# Fitting a helical minibinder to the strands of LptE

A binder that lies against exposed β-strands has to deal with mixed chemistry. At this site on LptE, an LPS-assembly lipoprotein from Alphaproteobacteria, valines sit among asparagines, serines and arginines. Covering a nonpolar group is generally favorable, but covering a polar one strips away water that the binder must somehow replace.

Each mutant of this 65-residue minibinder was compared with the working design, the best one up to that point. Nothing was measured: the structures were computed, and every statement about binding was inferred from them.

Target sequence: MKHFLAAFAMLTLSACGFQPVYAPGNSALAAGGPITVEPISGRSGYVLRRALQQELAIGLPGVTEPATLNVVLNENLTRLAFKPDGAASRSSLSATARYVLARDNSAISGSADAETDFSVPSQPYGDIAAQTSAADRTMRELAKHIVQDLRLQLMAD

Starting binder: QPKNLEGLSPEERERARQEEKNDARFDRIEDRAEKRVLASGGHHNHEEFRRRVLLRRARRLLRRQ

The two are predicted to dock like this:
Amino acid sequence: MKHFLAAFAMLTLSACGFQPVYAPGNSALAAGGPITVEPISGRSGYVLRRALQQELAIGLPGVTEPATLNVVLNENLTRLAFKPDGAASRSSLSATARYVLARDNSAISGSADAETDFSVPSQPYGDIAAQTSAADRTMRELAKHIVQDLRLQLMAD
Amino acid sequence: QPKNLEGLSPEERERARQEEKNDARFDRIEDRAEKRVLASGGHHNHEEFRRRVLLRRARRLLRRQ
């Protein structure tokens, strides 16, 4: 009788082995959230930093202690096609980020990229608006790529 | 190809200079992180960290020749 009770108790304890480390976590919403994103230079860097803060609000697997994310951003705009007046009609915005996530006893690094092709309106103010919108979208996608890459690296460790 | 700013447009030249500054800044950030982890007895990222440390040591030895 004792051995059956002990075996049953062990089975019930196994059933309570839920691991929240992969779930979008209330721990990321706790006071003092563990991941600080350092400032990134430039307007696109500000947008990228904000997007990273949003993507990291749910936390990262196995990151329960304070961590710092540093990102260095490089951007490039390429004109792909032109209108008869010589102004661009289509452009591509590409961005590359190099990053380090550091904790007290460990650091991981990597790189990510994103690219957005967009149509350029014929009016000069429409051109500025289109480029700004493309940059903001590119930075949001780049943030997702960085966080996804961090997730994969942390899960492989 | 040699890093040559001649023949680049002013835009391309400024972009190349900014990329060099950004790469240098990143290398300093990564070096500080490595030093902090080593001082605390930890590790960086298991494979990427070791690869970069080995490359830096090799470059240092070659410069001493």
């Amino acid at each position: 009788m004792k051995h059956f009770l002990a075996a049953f108790a062990m089975l019930t304890l196994s059933a309570c082995g839920f691991q929240p480390v992969y779930a979008p976590g209330n721990s990321a919403l706790a006071a003092g959230g563990p991941i600080t994103v350092e400032p990134i230079s430039g307007r696109s860097g500000y947008v990228l930093r904000r997007a990273l803060q949003q993507e990291l609000a749910i936390g990262l697997p196995g990151v329960t202690e304070p961590a710092t994310l540093n990102v260095v951003l490089n951007e490039n705009l390429t004109r792909l096609a032109f209108k008869p007046d010589g102004a661009a009609s289509r452009s591509s915005l590409s961005a590359t980020a190099r990053y380090v996530l550091a904790r007290d006893n460990s650091a991981i690094s990597g790189s990510a990229d994103a690219e957005t092709d967009f149509s350029v309106p014929s009016q000069p103010y429409g051109d500025i608006a289109a480029q700004t919108s493309a940059a903001d979208r590119t930075m949001r996608e780049l943030a997702k790529h960085i966080v996804q890459d961090l997730r994969l690296q942390l899960m492989a460790d | 190809q040699p890093k040559n700013l001649e023949g680049l447009s002013p835009e391309e030249r400024e972009r190349a200079r900014q990329e060099e500054k950004n790469d240098a800044r990143f290398d300093r950030i990564e070096d500080r992180a490595e030093k902090r982890v080593l001082a605390s007895g930890g590790h960086h990222n298991h494979e990427e960290f070791r690869r970069r440390v080995l490359l830096r040591r090799a470059r240092r030895l070659l410069r001493r020749q």

## F26Q

Phe26, on the binder's first helix, rested against the target's Val72, Arg98, Tyr99 and Val100. Replacing it with glutamine was predicted to weaken binding greatly. The mutant could not be placed reliably, perhaps because a polar amide is a poor substitute for a ring lying over valines.

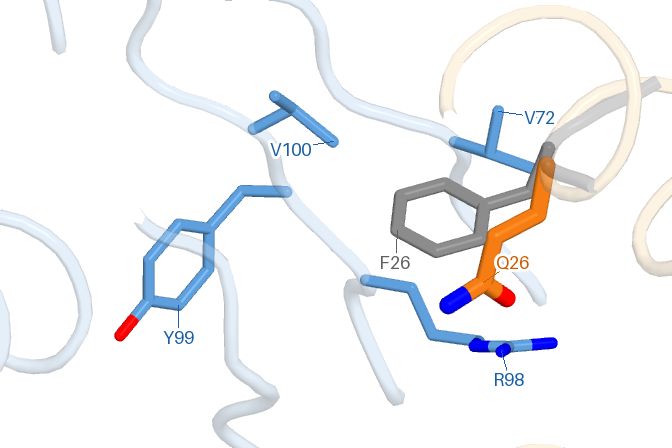
F26Q, overlaid on the earlier pose, with the old side chain in gray, the new one in orange, and target Val72, Arg98, Tyr99 and Val100 in blue. Here and below, any dashes link polar atoms that lie close in one sampled model; some don't hold up in repeat predictions, and the text doesn't count them.

## R36K

Farther along that helix, Arg36 only grazed the target's Ala102 and Asp104. Lysine left predicted binding about the same. The pose shifted and Lys36 formed a salt bridge with Asp104, but such a pair may gain little over contact with water. The edit was not kept.

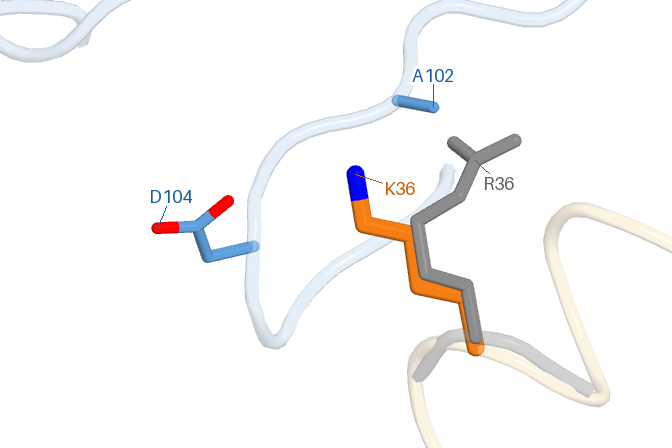
R36K beside target Ala102 and Asp104.

## E30Q

The binder's Glu30 touched target Val100 and hydrogen-bonded to Ser109. Its neutral counterpart, glutamine, was predicted to weaken binding. Both contacts survived, but the pose moved: binder Arg52 paired with target Asp157, while binder Arg60 approached target Arg98. Repulsion between the latter two may have contributed.

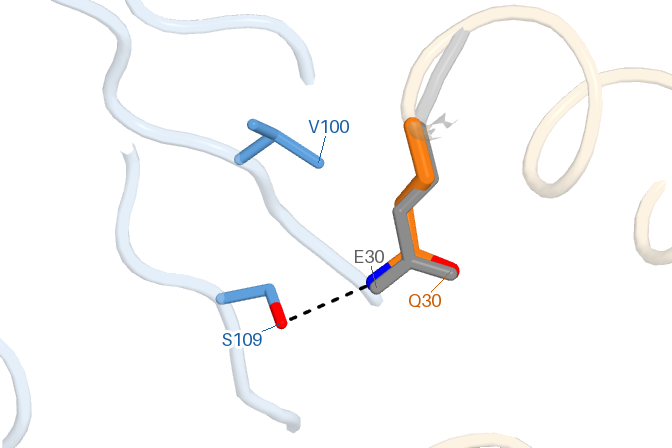
E30Q with target Val100 and Ser109.

## R52L

Arg52, on the binder's second helix, had no consistent partner on the target. With leucine there, predicted binding hardly changed. Leu52 reached target Gln153, apparently to little benefit, and the starting sequence remained the working design.

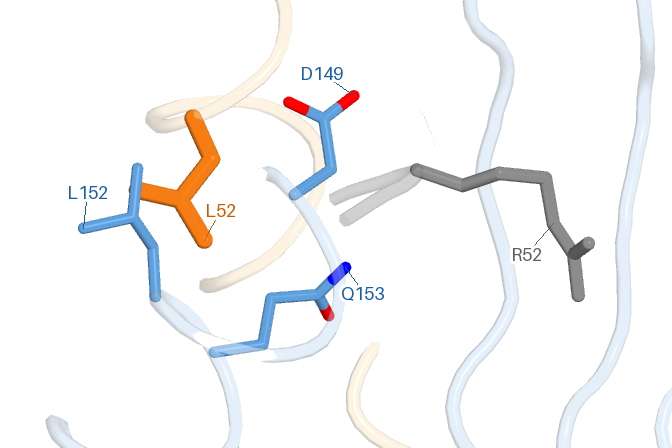
R52L near target Asp149, Leu152 and Gln153, with the old binder overlaid on the new pose.

## F26L

Leucine replaced the binder's Phe26, the ring covering target Val72 and Arg98 through Val100. This was predicted to weaken binding, and no dependable pose emerged. The penalty was smaller than with glutamine, suggesting that nonpolar character helped but could not replace a broad, flat ring.

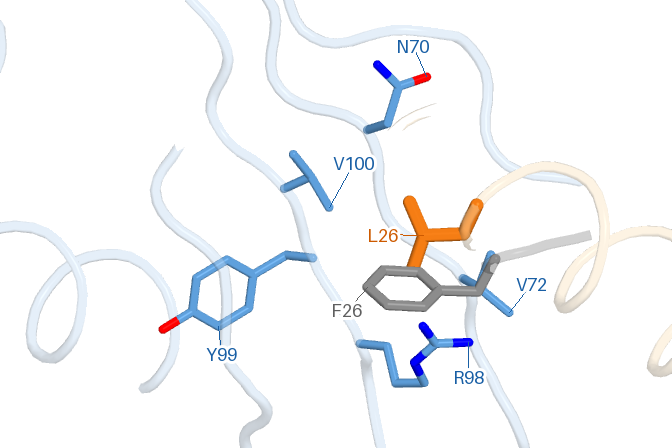
F26L among target Asn70, Val72, Arg98, Tyr99 and Val100.

## F26N

Asparagine then took the place of binder Phe26 over the same patch. The edit was predicted to weaken binding severely and left the binder's position uncertain. Being short and polar, asparagine probably offered neither the reach nor the surface that the valines needed.

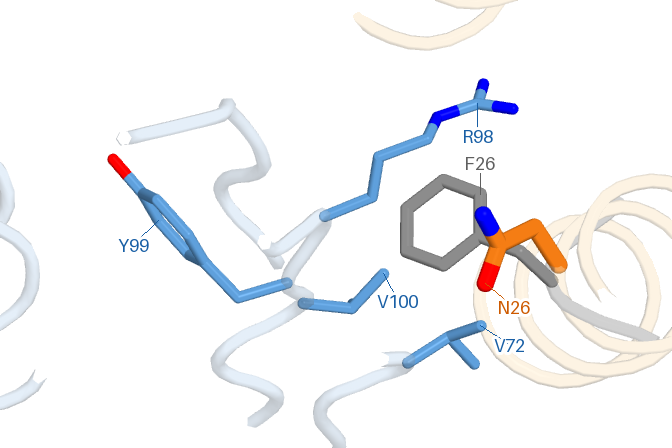
F26N on the earlier pose, with target Val72, Arg98, Tyr99 and Val100.

## R52G

Glycine removed the side chain of binder Arg52, which lacked any lasting target contact. This was predicted to strengthen binding greatly, and the mutant became the working design.

Gly52 had no regular partner either, but the binder settled differently. Its Arg25 met target Val72, and its Asn45 touched target Ser106 and hydrogen-bonded to the backbone of Asn105. Binder Glu19 lost its packing against target Asn74, binder Asn22 its hydrogen bond to that residue, and binder Asp27 its salt bridge to target Arg98. Since leucine had also removed the charge, to no effect, the gain may have come from reduced bulk or added backbone freedom.

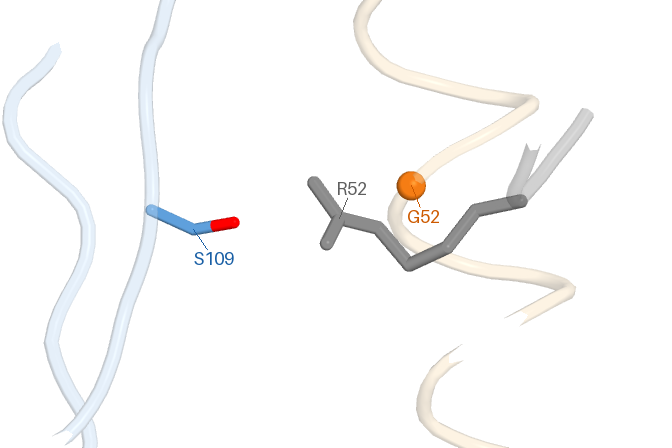
R52G with target Ser109.

## F26Y and V37Y

Two binder residues became tyrosine: Phe26, over the target's Val72 and Val100 patch, and Val37, against target Asn105 and Ser106. Together the edits were predicted to weaken binding sharply. No trustworthy pose remained. Either larger side chain might have crowded the interface, and their effects could not be separated.

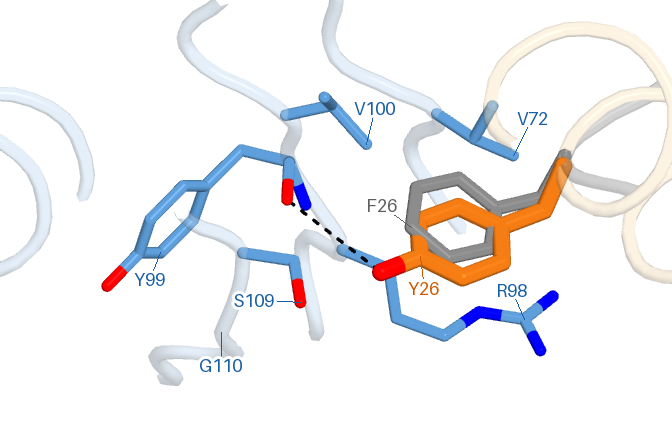
F26Y amid target Val72, Arg98, Tyr99, Val100, Ser109 and Gly110.

## R15E

Early in the binder's first helix, Arg15 lay against target Asn76 and hydrogen-bonded to it. Reversing the charge with glutamate made little difference to predicted binding. Glu15 only brushed Asn76, which suggested that the original bond was worth little. Arginine stayed.

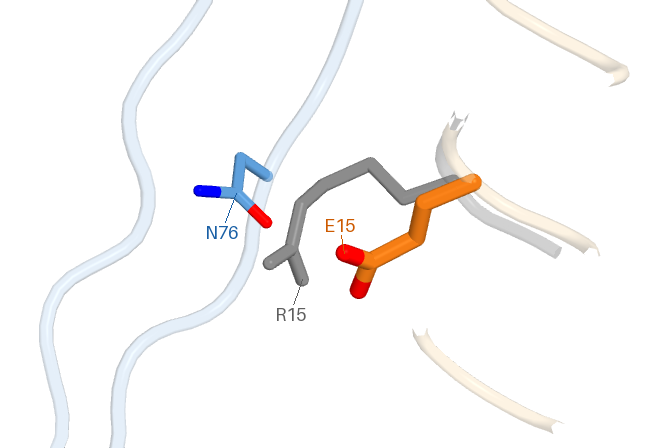
R15E next to target Asn76.

## R15S

Serine shortened binder Arg15, the partner of target Asn76. Predicted binding again held level, and the edit was set aside. Ser15 made no persistent target contact, further evidence that this interaction was dispensable.

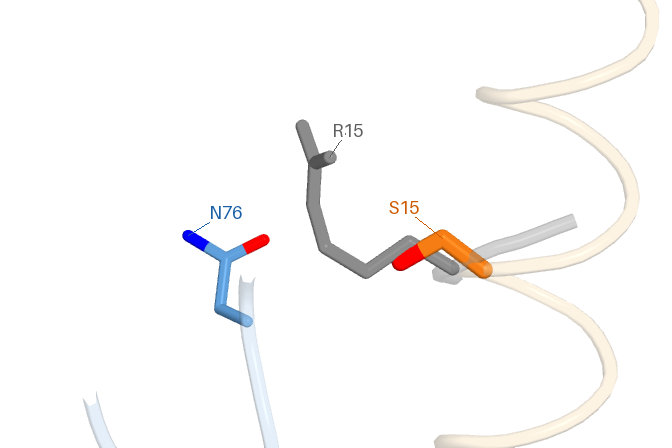
R15S and target Asn76.

## F26W and V37H

In the binder, tryptophan replaced Phe26 over the target's valines, and histidine replaced Val37 beside target Asn105 and Ser106. The pair was predicted to weaken binding by a wide margin, with no credible placement on LptE. The larger indole may have fitted poorly, though histidine could also have been responsible.

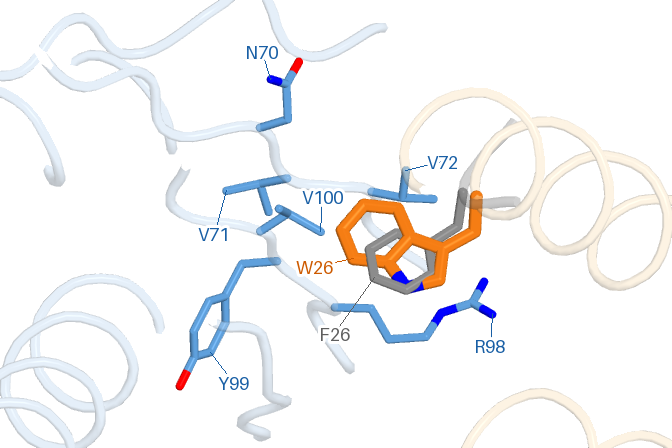
F26W on the earlier pose, with target Asn70 through Val72 and Arg98 through Val100.

## D23E and E30T

Binder Asp23 formed a salt bridge with target Arg98, while binder Glu30 by now only skimmed target Val100. Changing them to glutamate and threonine, respectively, was predicted to weaken binding greatly.

Glu23 scarcely met Arg98, and Thr30 remained marginal at Val100. Binder Asn22 regained its hydrogen bond to target Asn74, but binder Arg25 and Asn45 lost their links to target Val72 and Asn105. The longer acid may have spoiled the salt bridge's geometry, although threonine also removed a charge and generally suits helices less well.

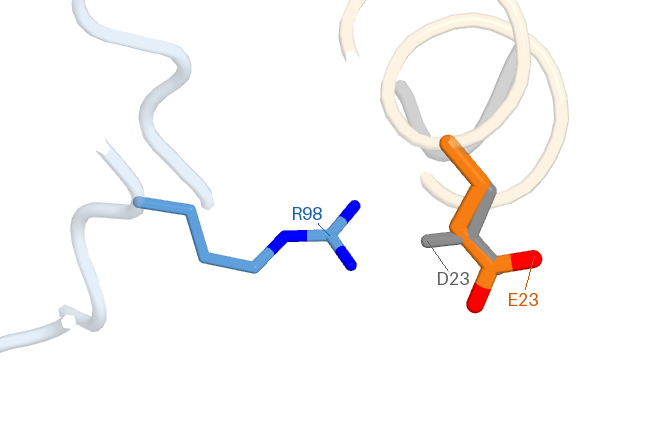
D23E with target Arg98.

## V37S

Serine replaced binder Val37, which leaned on target Asn105 and Ser106. The edit was predicted neither to strengthen nor to weaken binding appreciably, and was not kept. Ser37 still touched Ser106. Binder Ser40 and Asn45 lost contacts in that region, while binder Arg36 met target Arg103 and hydrogen-bonded to the backbones of Pro66 and Ala102. The gains and losses plausibly cancelled.

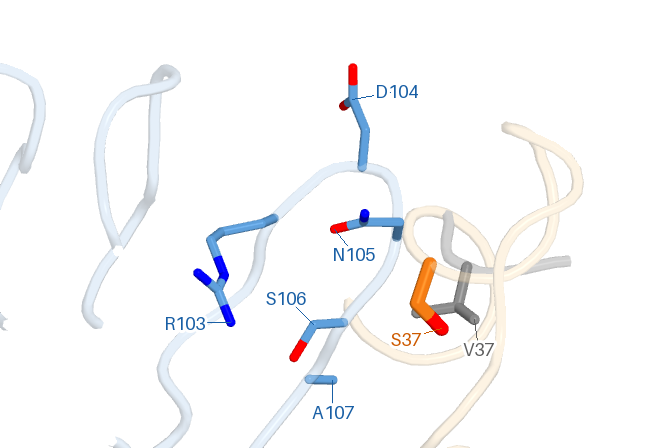
V37S alongside target Arg103 through Ala107.

## D23Q and F26E

This mutant put glutamine in place of binder Asp23, the partner of target Arg98, and glutamate in place of binder Phe26 on the adjoining patch. Binding was predicted to weaken drastically, and the pose was unresolved. Neutralizing a salt bridge and setting a charge against valines could each have been costly.

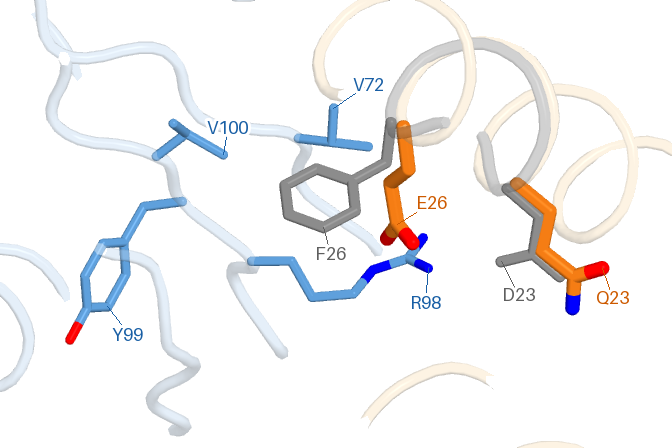
F26E and D23Q on the earlier pose, with target Val72, Arg98, Tyr99 and Val100.

## E19Q and F26N

Binder Glu19, in faint contact with target Asn74, became glutamine, while binder Phe26, over the valines, became asparagine. These edits were predicted to weaken binding greatly and gave no reliable pose. F26N alone had done similar damage to the starting design, so it was probably sufficient here.

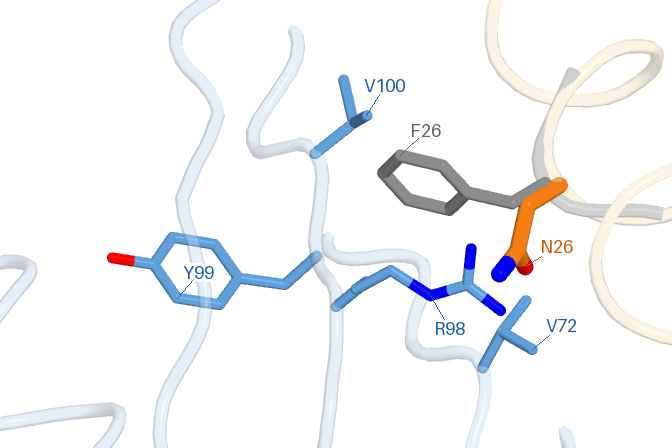
F26N overlaid on the earlier pose beside target Val72, Arg98, Tyr99 and Val100.

## V37I and G42N

Isoleucine replaced binder Val37, against target Asn105 and Ser106, and asparagine replaced Gly42, a binder loop residue just within reach of Asn105. The combination was predicted to strengthen binding, and both edits joined R52G in the working design.

Ile37 kept valine's contacts and extended to target Ala107, while Asn42 stayed peripheral. Binder Ser40 lost a hydrogen bond to the backbone of target Asp104, and binder Asn45 and Phe49 parted from target Ser106 and Ile108, respectively. Isoleucine's extra carbon may have improved the fit, but neither edit was tried alone.

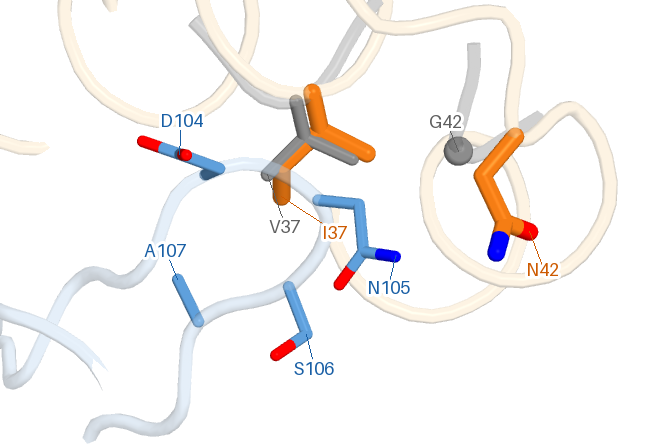
V37I and G42N with target Asp104, Asn105, Ser106 and Ala107.

## R15K and F26S

Binder Arg15, hydrogen-bonded to target Asn76, became lysine, and binder Phe26, spanning the patch around target Val72 and Val100, became serine. This was predicted to weaken binding severely. Lys15 touched Asn76 without the hydrogen bond, and Ser26 made only glancing contact with target Val72 and Arg98. Given the earlier tolerance at position 15, the missing ring was the likelier cause.

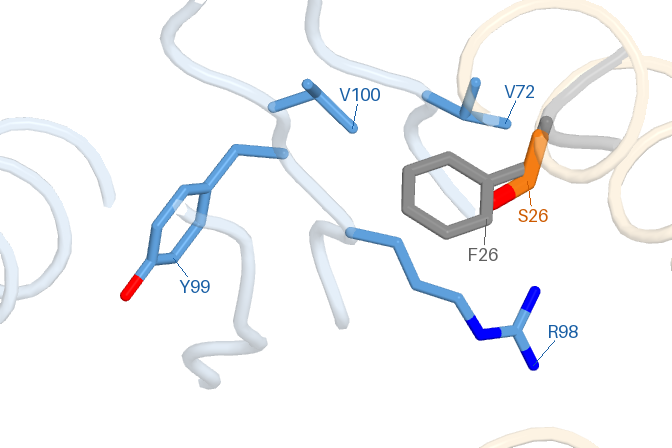
F26S with target Val72, Arg98, Tyr99 and Val100.

## What LptE wants from a binder

The best design overall carried V37I, G42N and R52G. It was predicted to bind far more strongly than the start, with a confidently modelled interface.

Final binder: QPKNLEGLSPEERERARQEEKNDARFDRIEDRAEKRILASGNHHNHEEFRRGVLLRRARRLLRRQ

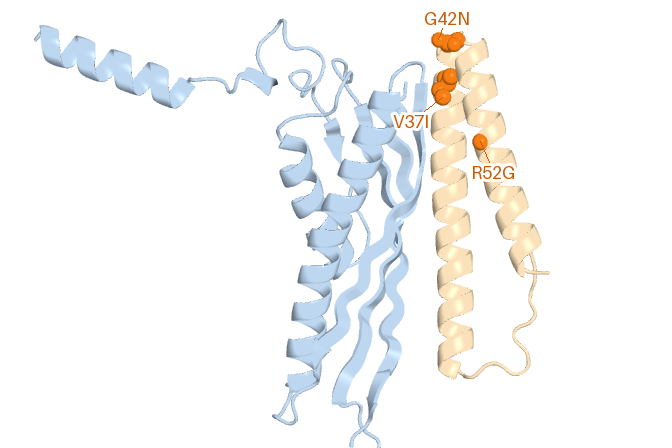
The final complex, with the target in pale blue, the binder in pale orange, and side chains that differ from the start as orange spheres.

Above all, the predictions favored phenylalanine at binder position 26, covering target Val72, Arg98, Tyr99 and Val100. Around it, binder Ile29 and Phe49 added nonpolar contact with Val100. Polar groups had partners too: binder Asp23 paired with target Arg98, and binder Asn22, Asn45 and Arg56 hydrogen-bonded to the target's Leu73 backbone, Asn105 backbone and Ser109, respectively. None of these supporting residues was edited alone.

The predictions also favored glycine at binder position 52, apparently through its effect on the pose, and isoleucine at 37 together with asparagine at 42. Positions 15 and 36 tolerated the single edits tried, so a salt bridge gained or a hydrogen bond lost was a poor guide by itself.

The changes to avoid, by these predictions, were smaller or polar side chains at binder position 26 and glutamine at 30. Larger rings at 26, aromatic residues at 37 and replacements for Asp23 also looked unfavorable, though that evidence came only from paired edits.